# Recognition of a DUF6968 domain-containing protein by a helical minibinder

The surface covered by the binder on this DUF6968 domain-containing protein spanned helices, strands and loops. A helical patch of leucine and methionine side chains lay beside charged residues, while the strands presented a histidine and a tyrosine.

Target sequence: MIIAERELDYVSQSGKTIPVPVRLYAPEGSGKHWSCRFTIAWPDEVEKSTTYGVDQFQAIILTLQMIGSRLYLSDHHQSGNLYFELPGSGYGFPVPKIMRDVLIGDDKRFDGEG

Starting binder, 85 residues: VSDFFDDDDDRFEYLFLLFIEILEVAFEYAEAKKKNPDDPSTKKPKRELLVEILDLITEFYDNIDPDNDDVFHFFNLVLQYYFDN

Predicted structure:
């Protein structure tokens, strides 16, 4: 079950703008074991991954950080052709502390240490 | 520590070795960042280390048995420590 979605834009080598949906799914599990899935629908492939937490909130927070990490380290971001709303503004996803120095735009301003 | 080897087979050992490798690559990244913070010619090696860390974490999560509460909980808490702090 999708609980959140954000559509990014990617400018291909031909200059065509292609939507890149990012989807967060409802945490599943019980007790101390909660899984949370995300997908990033790149132009050529769909990236899927699962993260785990001890409760629903931790599973979601860790998954959001994995989304942010995968976006910033992607070749799509590195090419400068991936954006949300405005080029260079960031994507509105958190990243782990170890990665704060890769942030740009509003992501860098709001996380403060990057 | 005994909880990591309590239940099953080589999977606990594999997950523990993955966790150690994650720590080693994270340490290598921190060292690389300190030595060349602004050198653009070295940014590719740092990015490659980050990609390696994330790929190892993905492999770790792909091999977790969610029914093994003690191992799952311990590894997840330690990984969260590195990502949240």

All structures and binding effects described here were computed, and none was measured. Each mutant was made from the best design at that point, called the template, and compared with it. Mutations always refer to the binder.

## F72H

F72, in binder helix 3, rested against target H33, Y52 and G53. Its replacement by histidine was predicted to be neutral, and the template was kept. The new ring touched only H33, suggesting that the other contacts contributed little.

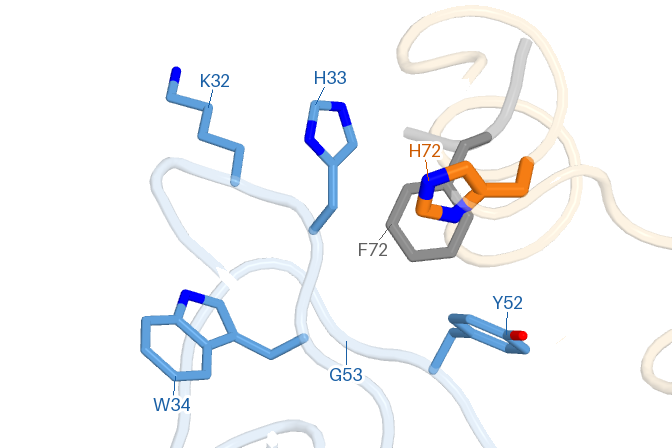
F72H near target H33, Y52 and G53, with the old side chain gray, the new one orange and target residues blue. Dashes in these pictures mark polar contacts in a single prediction; the text counts only contacts that most of the models share.

## F83L and D84T

Further along helix 3, F83 lay against target P96 and shared a backbone hydrogen bond with target K97, while D84 had no stable partner. Predicted affinity was essentially unchanged, and the pair was set aside. L83 preserved both interactions, and T84 only grazed target Q65 and K97.

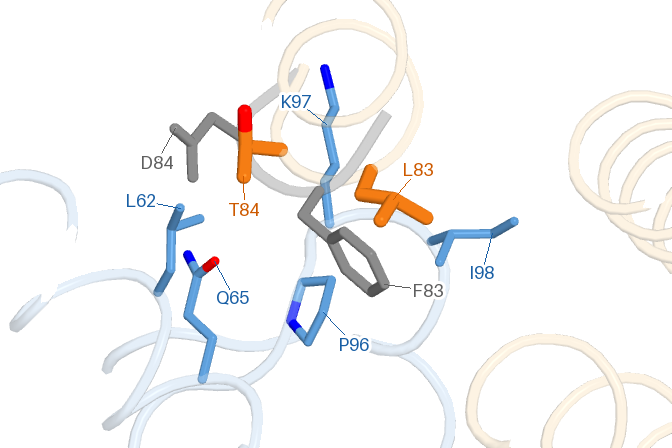
F83L and D84T beside target Q65, P96 and K97.

## D55E and F83M

D55, in helix 2, formed a salt bridge with target R70, and F83 contacted target P96 and K97. Together these mutations were predicted to be deleterious. No reliable binding geometry emerged. The longer glutamate may have misaligned the salt bridge, but neither mutation was tested alone.

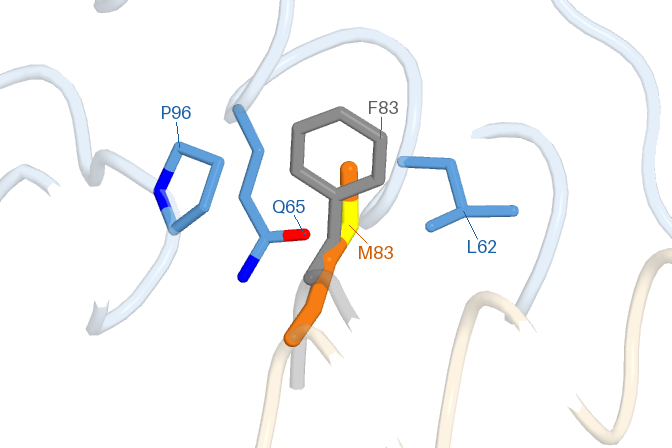
F83M near target L62, Q65 and P96.

## K33H

K33, in helix 1, brushed target I98 and D101. Histidine left predicted affinity about the same and was not adopted. It kept a faint contact with D101, while binder L50 gained packing against target I98. The lysine probably contributed little in this template.

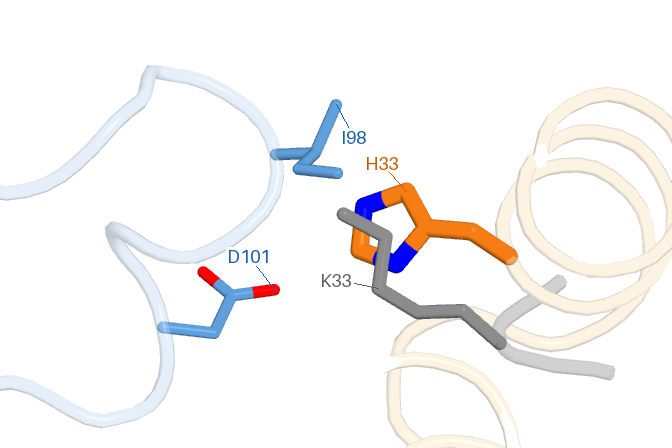
K33H beside target I98 and D101.

## P66E

The loop residue P66 made a hydrogen bond to target H33 through its backbone. Glutamate was predicted to be neutral, so proline stayed. E66 leaned against that histidine instead, perhaps exchanging one modest interaction for another.

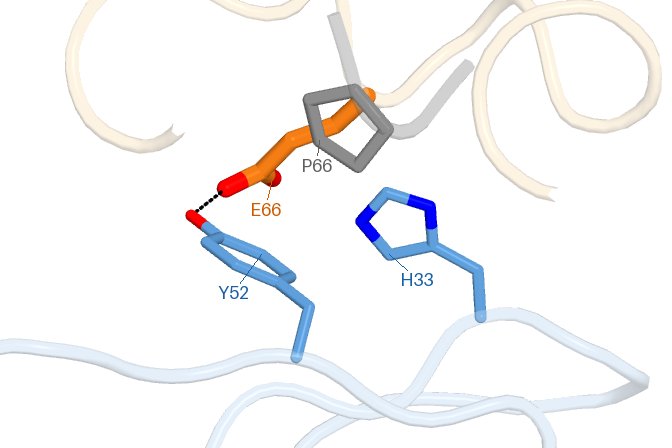
P66E with target H33 and Y52.

## F72Y and F83L

The two phenylalanines occupied separate patches, F72 at target H33, Y52 and G53, and F83 at target P96 and K97. The mutant roughly matched the template in predicted affinity and did not replace it. Y72 had no lasting contact, and L83 kept only the backbone bond. Binder D69 lost its hydrogen bond to target H33, while binder L50 reached target I98, possibly compensating.

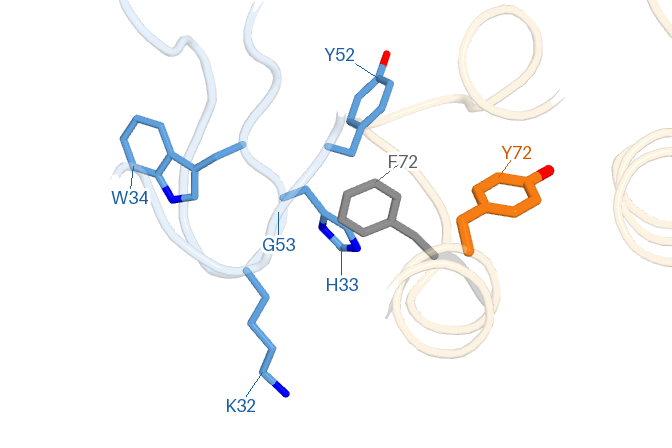
F72Y near target H33, Y52 and G53.

## F83L

Here F83, with its ring on target P96 and its backbone bonded to target K97, was mutated alone. Predicted affinity increased, and the mutant became the template. L83 touched target P96, K97 and I98 only lightly, so the contacts did not explain the gain. The accompanying D84T and F72Y mutations may have masked it earlier.

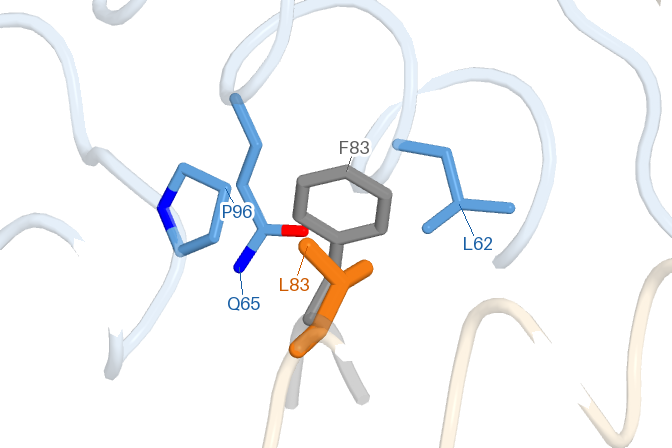
F83L beside target L62, Q65 and P96.

## D69Q and F72I

D69, in the loop, was hydrogen-bonded to target H33, and F72 still met target H33, Y52 and G53. The pair was predicted to be neutral and was not retained. Both new side chains rested on H33, and binder N76 gained a hydrogen bond to the backbone of target Y52, which may have balanced the losses.

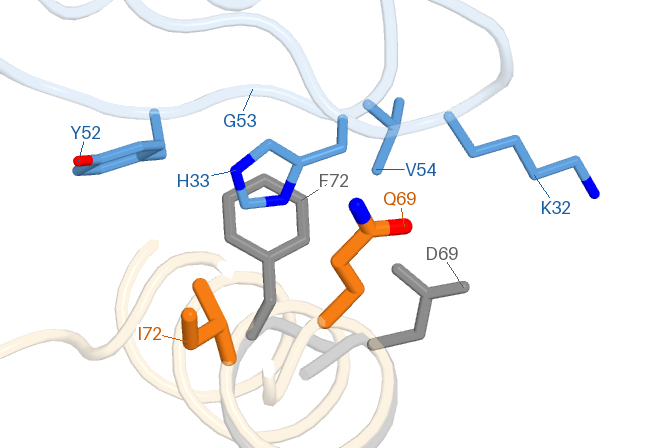
D69Q and F72I near target H33, Y52 and G53.

## V51W

V51, in helix 2, made a hydrophobic contact with target L73. With tryptophan, predicted affinity decreased. The binder could not be placed with confidence, and the indole was plausibly too bulky for a site that accommodated valine.

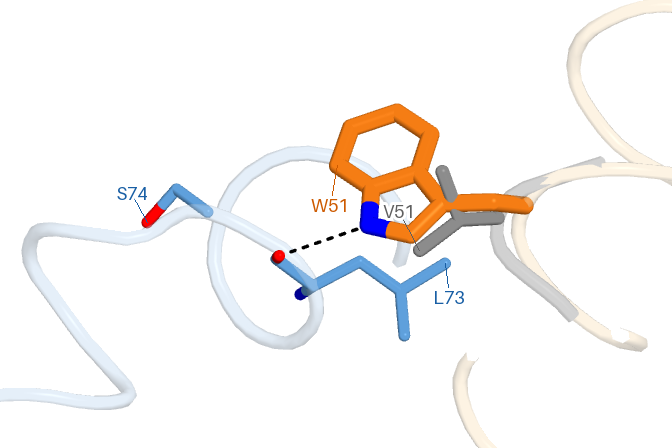
V51W beside target L73 and S74.

## R47K

R47, in helix 2, formed a salt bridge with target D75, packed against target L73 and Q78, and donated a hydrogen bond to the L73 backbone. Lysine was predicted to be deleterious. The modelled complex was uncertain, but charge alone seemed insufficient, perhaps because lysine lacks the broad guanidinium group that lets arginine engage several partners.

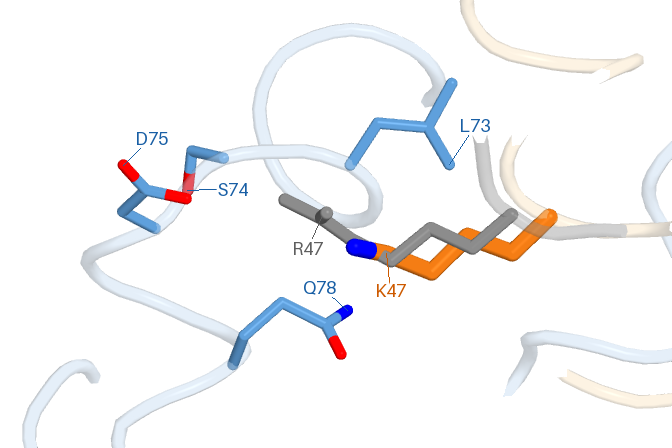
R47K with target L73, D75 and Q78.

## Y61Q

Y61, in helix 2, lay across target T51 and Y52. Glutamine was predicted to be beneficial and joined F83L in the template. Q61 still touched Y52, and the surrounding contacts shifted. Binder D70 gained a hydrogen bond to target H33, and binder H73 settled against the same ring. Binder P66 traded its bond to H33 for contact with Y52, while binder F72 withdrew from target Y52 and G53. The smaller side chain may have allowed a better fit along the strands.

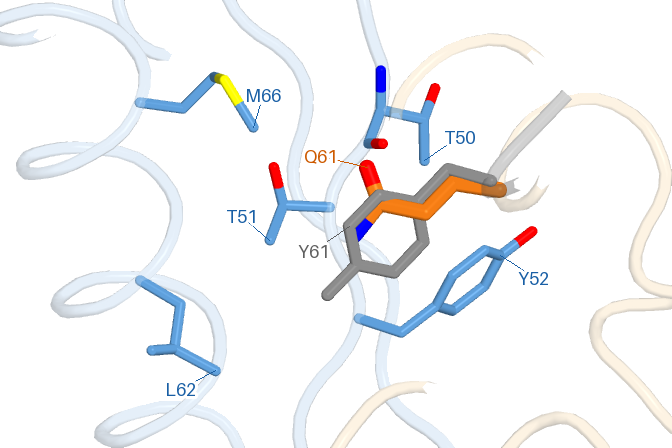
Y61Q near target T51, Y52 and M66.

## F72H and Y82G

F72 now had no persistent target contact, and Y82, also in helix 3, merely skimmed target I98. Predicted affinity fell sharply in the double mutant. No dependable complex was obtained. Glycine might have destabilized the helix, or the aromatic rings might have supported the binder's fold, but the two effects were not separated.

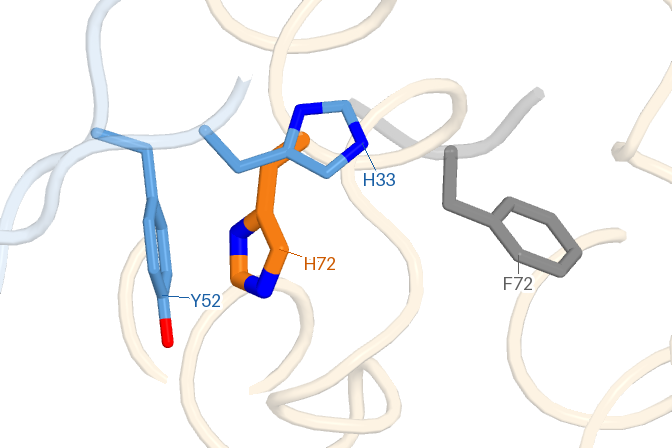
F72H, overlaid on the template's pose, near target H33 and Y52.

## D69E

In this template D69 lacked a stable partner on the target. Lengthening it to glutamate decreased predicted affinity. E69 gained packing and a backbone hydrogen bond with target H33, but binder P66 lost contact with target Y52. The exchange was apparently unfavorable.

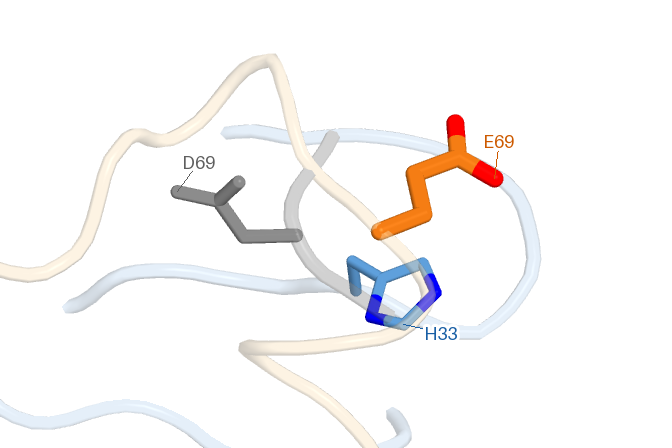
D69E beside target H33.

## V51K

V51 still sat against target L73. Lysine at this position was predicted to be strongly deleterious. It scarcely reached L73, and binder P66 separated from target Y52. Taken with the tryptophan mutant, this suggested a preference for a compact, nonpolar side chain.

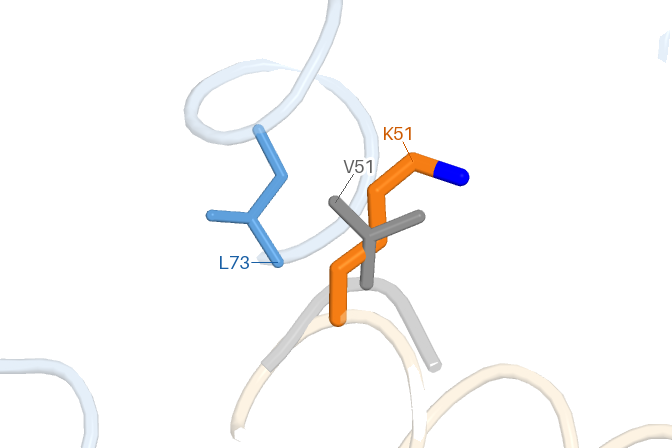
V51K next to target L73.

## R47I and D62N

R47 engaged target L73, D75 and Q78, whereas D62, in the same helix, made no regular contact. The mutant had lower predicted affinity than the template. I47 made only glancing contact with target Q78 and V102, and N62 remained unengaged. Loss of the arginine's polar interactions was a likely cause, although D62N could have contributed.

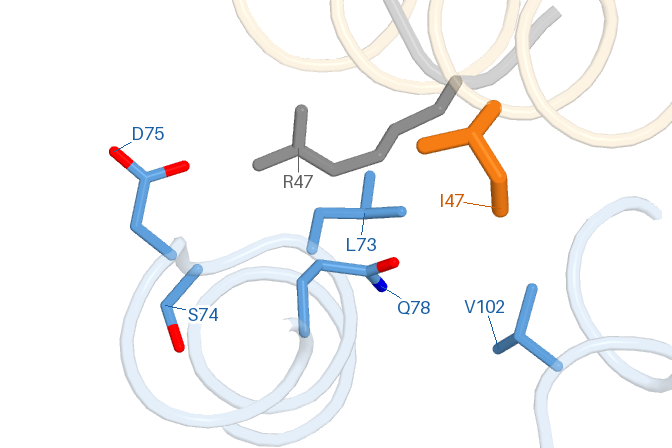
R47I near target L73, D75, Q78 and V102.

## Y81N and D84N

Near the end of helix 3, Y81 had no steady partner on the target, and D84 was hydrogen-bonded to the backbone of target K97. Predicted affinity increased, and both mutations entered the template. N84 kept that bond, added another to target Q65 and packed against target P96, while N81 stayed out of the interface. A neutral amide, both donor and acceptor, may have suited the site better than a carboxylate, but the gain could not be assigned to either mutation.

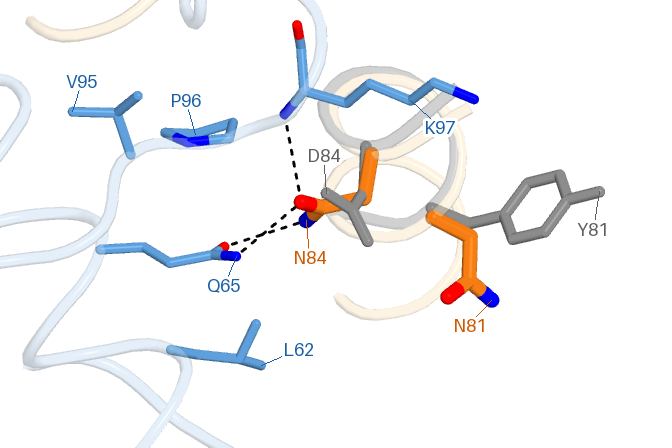
Y81N and D84N with target Q65, P96 and K97.

## F72H in the revised template

F72 remained without a stable target contact. This time histidine was predicted to be deleterious. H72 was also unengaged, but binder I64 gained contact with target Y52 as binder P66 lost it, and binder R47 lost its packing against target L73. The effect was probably indirect and dependent on context, since the same mutation had been predicted to be neutral in the starting design.

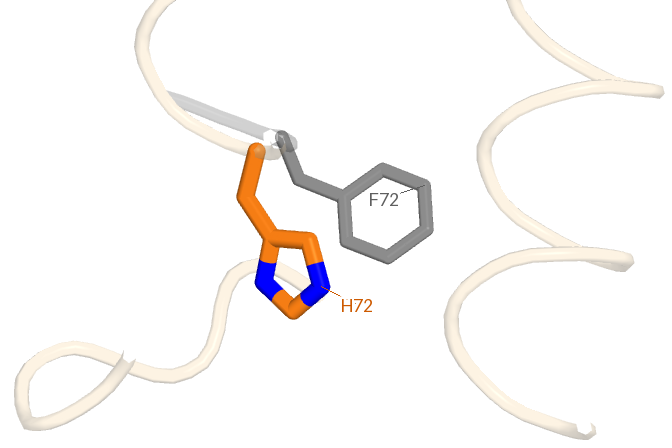
F72H, with no target residue close enough to be drawn.

## The final design and the target's preferences

The best design carried Y61Q, Y81N, F83L and D84N. Its predicted affinity was far higher than that of the starting binder, and its interface was modelled with confidence.

Final sequence: VSDFFDDDDDRFEYLFLLFIEILEVAFEYAEAKKKNPDDPSTKKPKRELLVEILDLITEFQDNIDPDNDDVFHFFNLVLQNYLNN

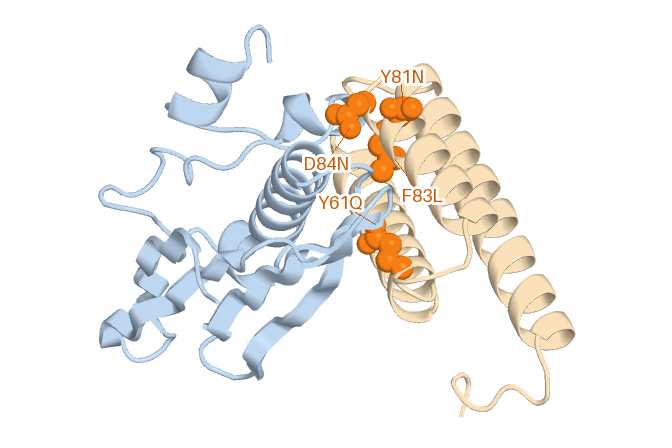
The final complex, with the target pale blue, the binder pale orange and the side chains that differ from the start as orange spheres.

The predictions favored a helix presenting aliphatic side chains, binder L50, V51 and L54, to the patch formed by target M66, L73 and M99. Complementary charges flanked them, with binder R47 paired to target D75 and binder D55 to target R70. At the strands, glutamine was preferred to tyrosine at binder position 61, with binder P66, D70 and H73 gathered around target H33 and Y52. At the end of helix 3, leucine was favored at position 83, where its backbone bonded to target K97 and I98. The asparagines at 81 and 84 were favored as a pair, the latter reaching target Q65.

The predictions argued against bulk or positive charge at binder position 51, replacing R47, and lengthening D69. They also disfavored the pairs D55E with F83M and F72H with Y82G. In the final design, phenylalanine was preferred to histidine at position 72, even though neither held a steady contact with the target.